Q: The target is a phage holin, a kind of protein that bacteriophages use to perforate the host membrane.

Its sequence, possibly one domain of the protein, is: MWDITANIISVLLPLLTAFAGWAAAKLRTSGKRDRALEAGVKMMLRERIIDLGMHYIDRQEIPPFALETIKGMHAAYIELGDGDRSVSIIVERCKNLPIVNGG

The starting minibinder, 93 residues long, is: SDEEFQARQIIQLLKLVLALLRVLAEAFEKNEEADEDTETAIEGISEIIALTEAAIEEFPEIASPEFEELIEELKEIRERFEEILRRHRRRRQ

What is the site like?

A: It is a mostly helical surface, rich in hydrophobic side chains, with some polar and charged ones among them. The binder faces it mainly with its first and second helices. All structures and outcomes here come from computation, not from laboratory measurement. Each round is compared with the parent, the best design up to that point.

Q: What happens when the binder takes Q12D, V23L and D37N together?

A: The variant is predicted to bind far worse. In the parent, binder Q12 rests against target R48, binder V23 meets target L27 and L37, and binder D37 lies on target W22 and forms a salt bridge with K26. The variant cannot be placed reliably, so its contacts are unknown. Losing the salt bridge may contribute, but no single mutation can be blamed, and none is kept.

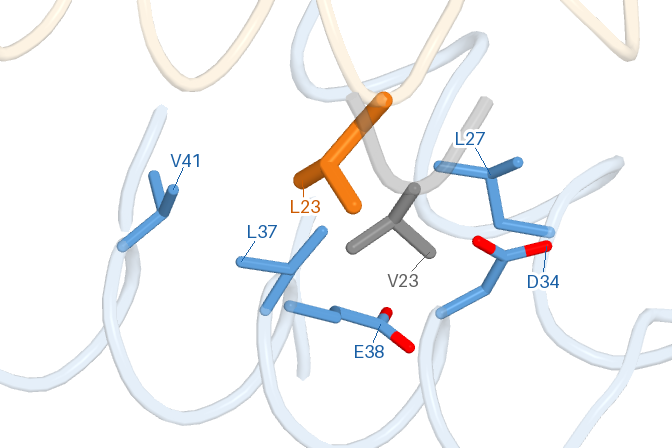
Binder V23L is shown near target L27, L37 and V41, with the old side chain gray, the new one orange and target residues blue. Throughout, dashed lines are the polar contacts of just the one model drawn; the discussion ignores those that don't recur across predictions.

Q: What about E47I, in the second helix?

A: It scores about level with the parent, which stays. Glutamate and isoleucine both only graze target L15, so the added hydrophobic surface probably has little to cover. Elsewhere, binder L13 picks up a contact with target T17, to no evident benefit.

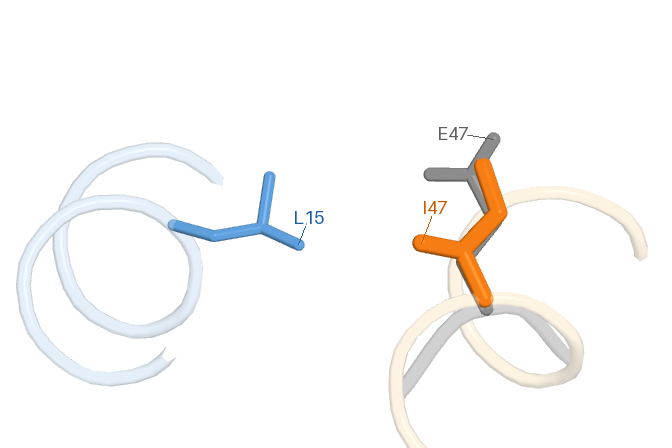
Binder E47I is shown beside target L15.

Q: How does V23P fare, in the first helix?

A: This mutation is predicted to be helpful, and the variant becomes the parent. Proline sits against target L27 and L37, just as valine does. Its compact ring may suit that hydrophobic patch or adjust the local backbone, but proline usually strains a helix, and the unchanged partners do not explain the gain.

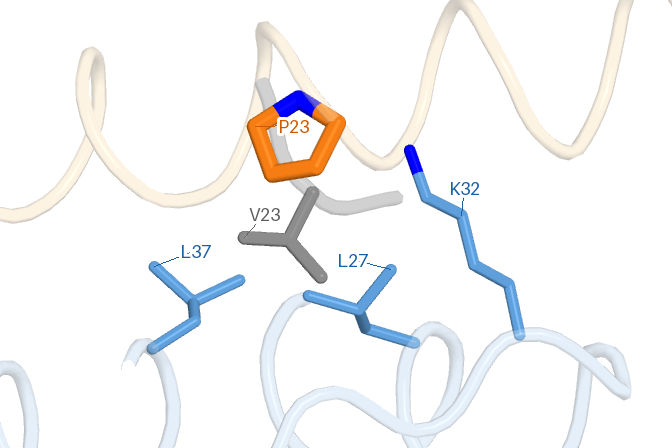
Binder V23P is shown with target L27, K32 and L37.

Q: And L14V?

A: It is predicted to be harmless, though with no advantage, so it is not carried forward. Both leucine and valine at binder position 14 touch target L16. A shorter hydrophobic side chain appears sufficient for that contact.

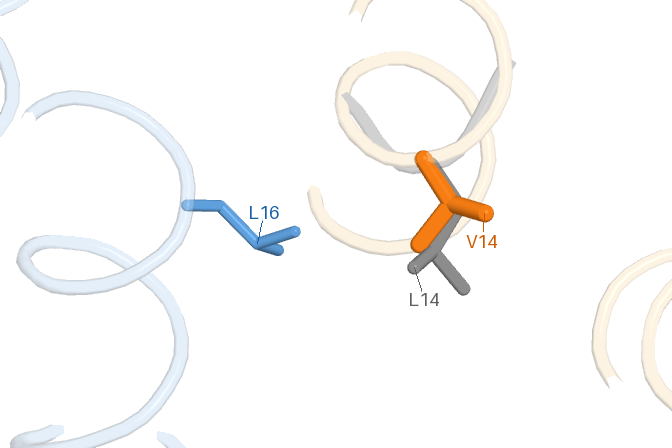
Binder L14V is shown next to target L16.

Q: The next round combines Q9W, L51F and F59L. What is the result?

A: It scores far below the parent and is dropped. Beforehand, binder Q9 hydrogen-bonds to target R48 and D51 and leans on L52, while binder L51 and F59 touch target L12 and I9, respectively. Afterward, no dependable binding arrangement emerges. A bulky tryptophan is unlikely to reproduce the bonds of glutamine's amide, which both donates and accepts, but the other mutations could also be responsible.

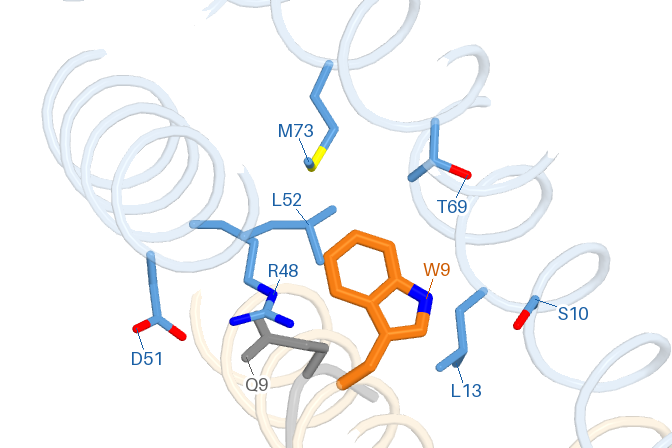
Binder Q9W is shown among target residues including R48, D51 and L52.

Q: What does I48L do?

A: Predicted binding is essentially unchanged, and the parent keeps isoleucine. From the second helix, either side chain nestles against target L15, L16 and F19. The two are equal in size, so this patch seems indifferent to where the side chain branches.

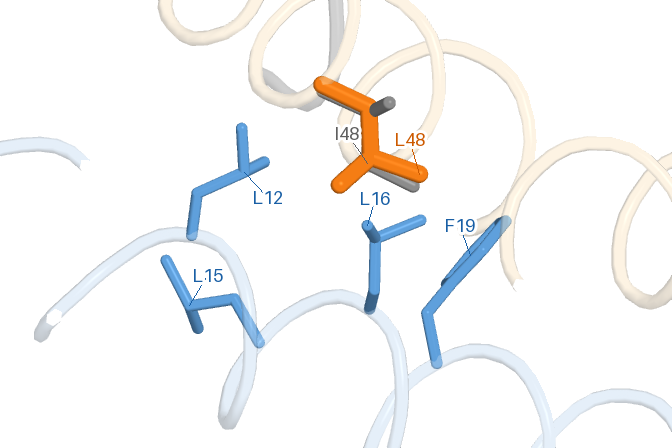
Binder I48L is shown with target L12, L15, L16 and F19.

Q: How about Q6N, V17Y and I48F at once?

A: Together they are expected to reduce affinity sharply, so the parent stands. In it, binder Q6 contacts target I9, binder V17 contacts target F19 and A20, and binder I48 covers target L15, L16 and F19. The variant has no trustworthy placement to compare. Two new aromatic rings might crowd target F19, although their effects cannot be separated from each other or from Q6N.

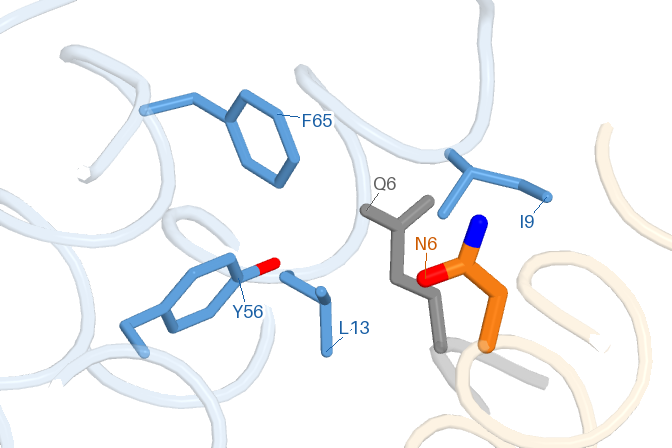
Binder Q6N, overlaid on the parent's pose, is shown with target I9, L13, Y56 and F65.

Q: What comes of D2E, near the start of the first helix?

A: The variant is predicted to bind more tightly and takes over as parent. Aspartate forms a salt bridge with target R59. Glutamate preserves it, adds hydrogen bonds to target H55 and Y56, and also rests against H55. The charge is the same, so the extra methylene probably supplies the reach needed to engage more of this polar cluster.

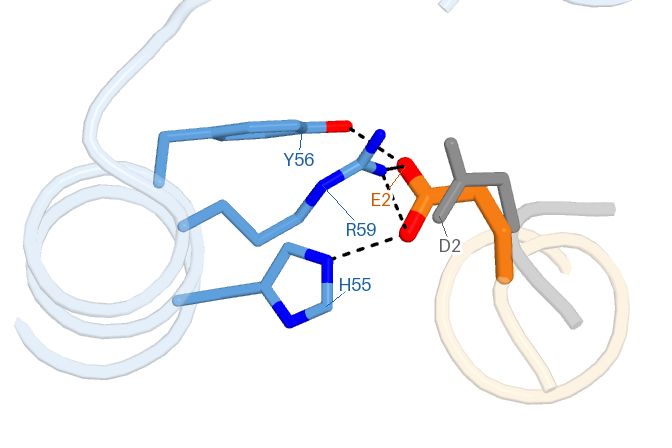
Binder D2E is shown with target H55, Y56 and R59.

Q: E47I comes up again, now on this parent. How does it do?

A: Once more it is predicted to be neutral, and it is left out. Binder E47 here lies against target L15, whereas isoleucine only brushes it. Even beside a leucine, a greasier side chain need not make closer contact.

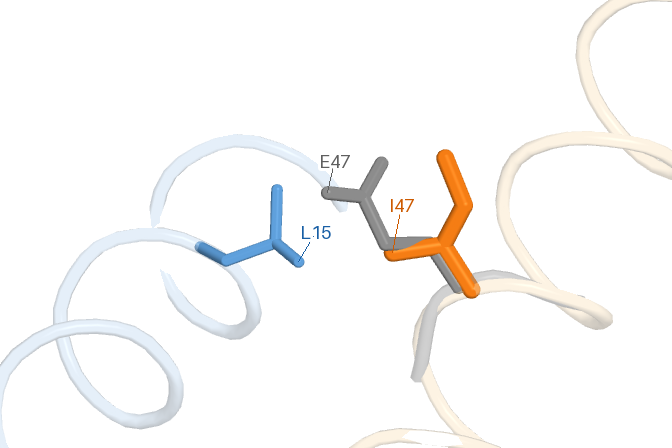
Binder E47I is shown near target L15.

Q: What about the round with E3L, Q12E and L16V?

A: This set is expected to enhance affinity, and all three mutations pass into the parent. Binder E3 has no consistent partner, and leucine there just skims target I9. Binder E12 lies against target R48 as glutamine does, and its negative charge may complement the arginine, though no salt bridge is seen. Binder V16 retains target M44 and L45 but gives up leucine's contacts with A20 and V41.

Elsewhere, binder L13 gains target T17, binder E2 stops packing against target H55, and binder Q6 loses a hydrogen bond to target Y56. These mixed changes do not clearly explain the gain, and the credit belongs to the set.

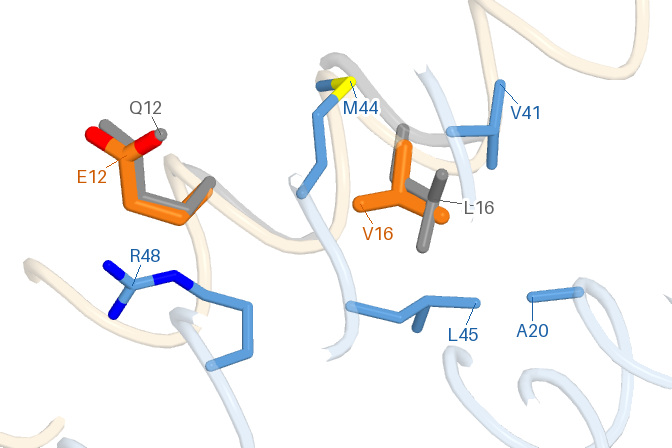
Binder L16V and Q12E are shown with target A20, V41, M44, L45 and R48.

Q: What is the effect of D37P, in the second helix?

A: It is predicted to be very harmful and is discarded. Binder D37 sits against target W22 and K26 and pairs with the lysine's charge, while the proline variant finds no convincing position on the target. The earlier set containing D37N also removes this charge and fares similarly, which fits a role for the salt bridge. Proline could also be distorting the helix.

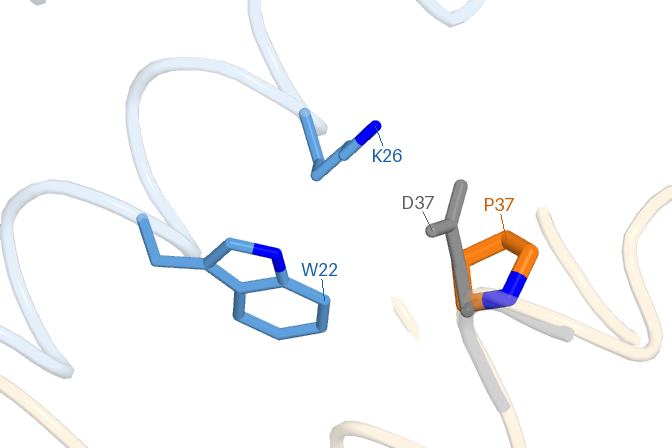
Binder D37P, overlaid on the parent's pose, is shown with target W22 and K26.

Q: And L14P, in the first helix?

A: The variant is predicted to bind more weakly, so leucine stays. Proline still touches target L16 and binder Q9 gains target L13, but binder D37 loses its contact with target W22. Since valine is tolerated here, the likelier cause is the backbone: proline lacks the amide hydrogen that helps hold a helix together. Its benefit at binder position 23 does not transfer.

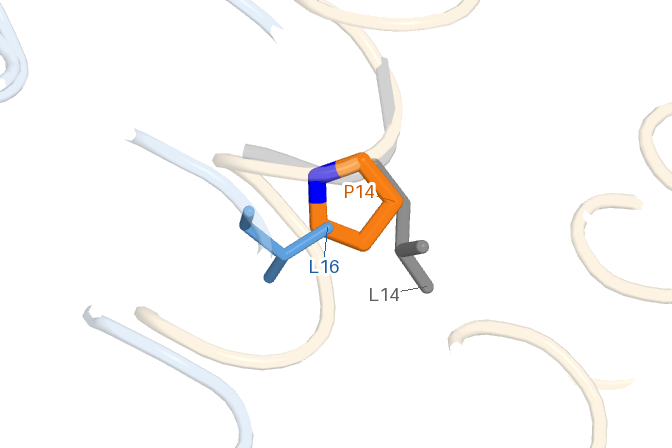
Binder L14P is shown beside target L16.

Q: How does I10T compare?

A: It scores about the same as the parent and is not adopted. Binder I10 spans target I9, L12 and L13, while the smaller, more polar threonine reaches only L12. Binder Q6 meanwhile gains a contact with target F65, which may offset the loss.

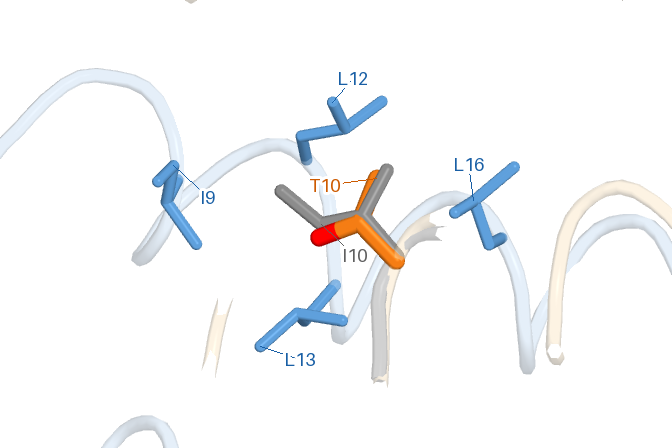
Binder I10T is shown with target I9, L12, L13 and L16.

Q: What does T40I bring?

A: No real change in affinity is expected, and the parent remains. Threonine and isoleucine at this second-helix position both lie against target W22. Replacing the hydroxyl with more hydrocarbon apparently adds little against that ring.

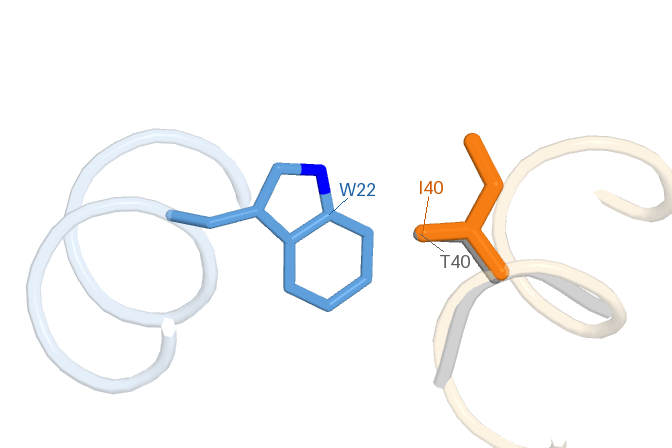
Binder T40I is shown next to target W22.

Q: What happens with I10V, L13V and L51I together?

A: The combination is predicted to bind worse and is set aside. Binder V10 keeps target L12 and L13 but loses I9. Binder V13 keeps target L16 but trades T17 and M73 for R48. Binder I51 adds target I8 to its contact with L12, and binder Q9 gains target L13.

Because I10T sheds contacts without a penalty, the shortening of binder L13 is a reasonable suspect, although no variant isolates it.

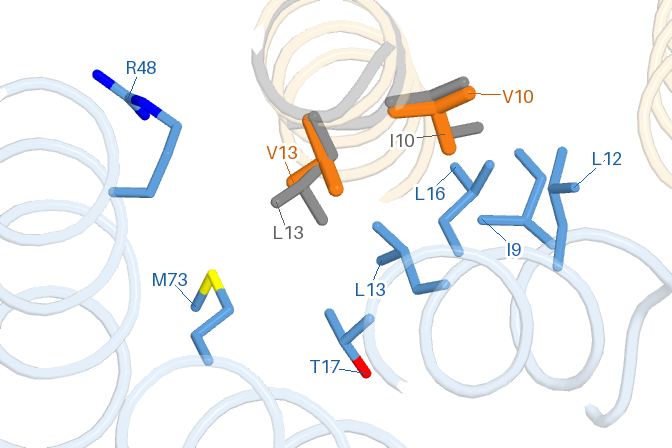
Binder L13V and I10V are shown with target I9, L12, L13, L16, T17, R48 and M73.

Q: What about T40N?

A: This mutation is predicted to be harmless, but it does not displace the parent. Where threonine rests on target W22, asparagine makes only glancing contact with F19 and W22. Taken with T40I, this suggests that binder position 40 contributes little.

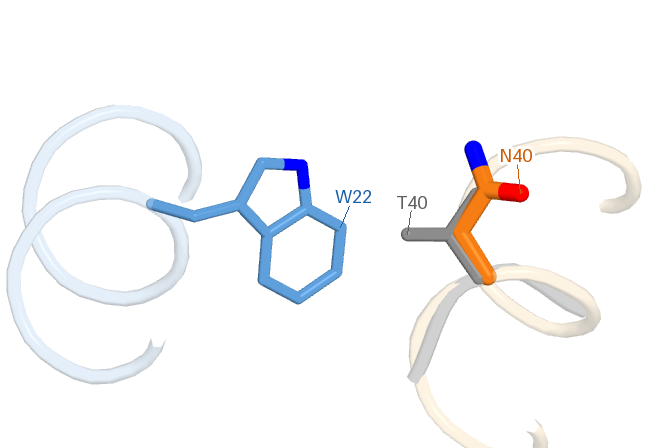
Binder T40N is shown beside target W22.

Q: How do F5S, L14E and L20K fare as a group?

A: They are expected to reduce affinity greatly, and none is kept. Binder F5 lies across target D51, L52 and H55, whereas serine has no lasting contact. Binder L20 fits among target A20, A23, A24, V41 and L80, of which lysine retains only A23 and A24. Binder E14 still touches target L16, now setting a charge against a hydrophobic side chain.

Binder I10 gains target L16, but binder E2 loses its bonds to target H55, Y56 and R59. Removing the ring may loosen that end of the helix, and the new charges are probably costly to bury, but each mutation's share is unknown.

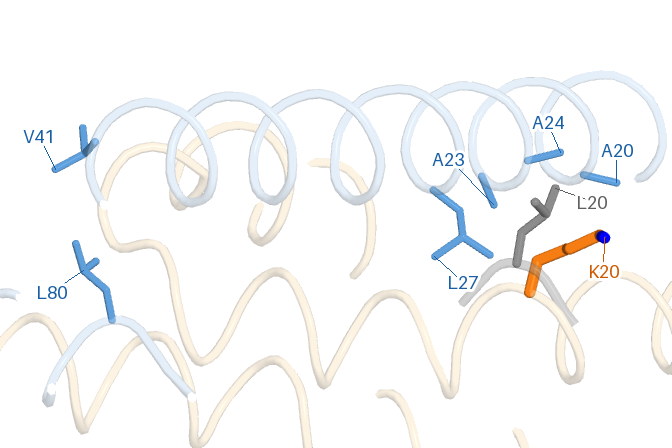
Binder L20K is shown with target A20, A23, A24, L27, V41 and L80.

Q: Which design is best overall?

A: It is the parent carrying D2E, E3L, Q12E, L16V and V23P. It is predicted to bind far better than the start, with a confidently modelled interface.

Its sequence is: SELEFQARQIIELLKVVLALLRPLAEAFEKNEEADEDTETAIEGISEIIALTEAAIEEFPEIASPEFEELIEELKEIRERFEEILRRHRRRRQ

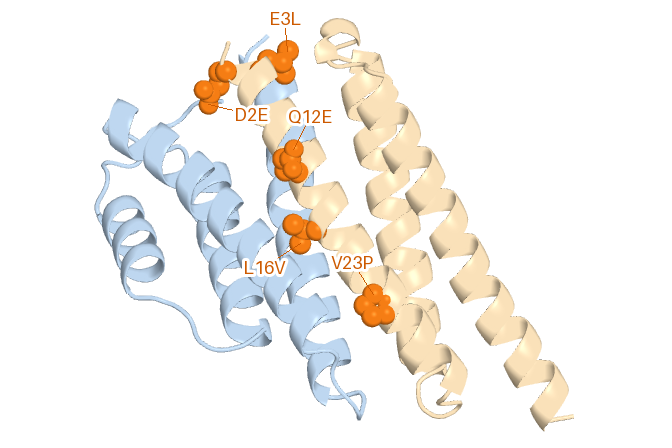
The whole final complex is shown with the target pale blue, the binder pale orange and the side chains that differ from the start as orange spheres.

Q: So what does this target want from a binder?

A: The predictions favor a hydrophobic face with well-placed polar anchors. On the binder's first helix, F5, L13, V17, L20 and L24 supply much of the packing, with proline preferred to valine at position 23. On the second, isoleucine or leucine at position 48 covers target L16 and F19. The anchors appear to be binder E2, long enough to reach target H55, Y56 and R59; binder Q9, whose amide bonds to target R48 and D51; and binder D37, an acid facing target K26. Binder L3, E12 and V16 are favored as a group, while positions 10, 40 and 47 allow some variety.

The predictions argue against proline at binder positions 14 and 37. Less certainly, because the evidence comes from combined mutations, they also disfavor large aromatics at binder positions 9, 17 and 48, smaller side chains at 5 and 13, and charges at 14 and 20.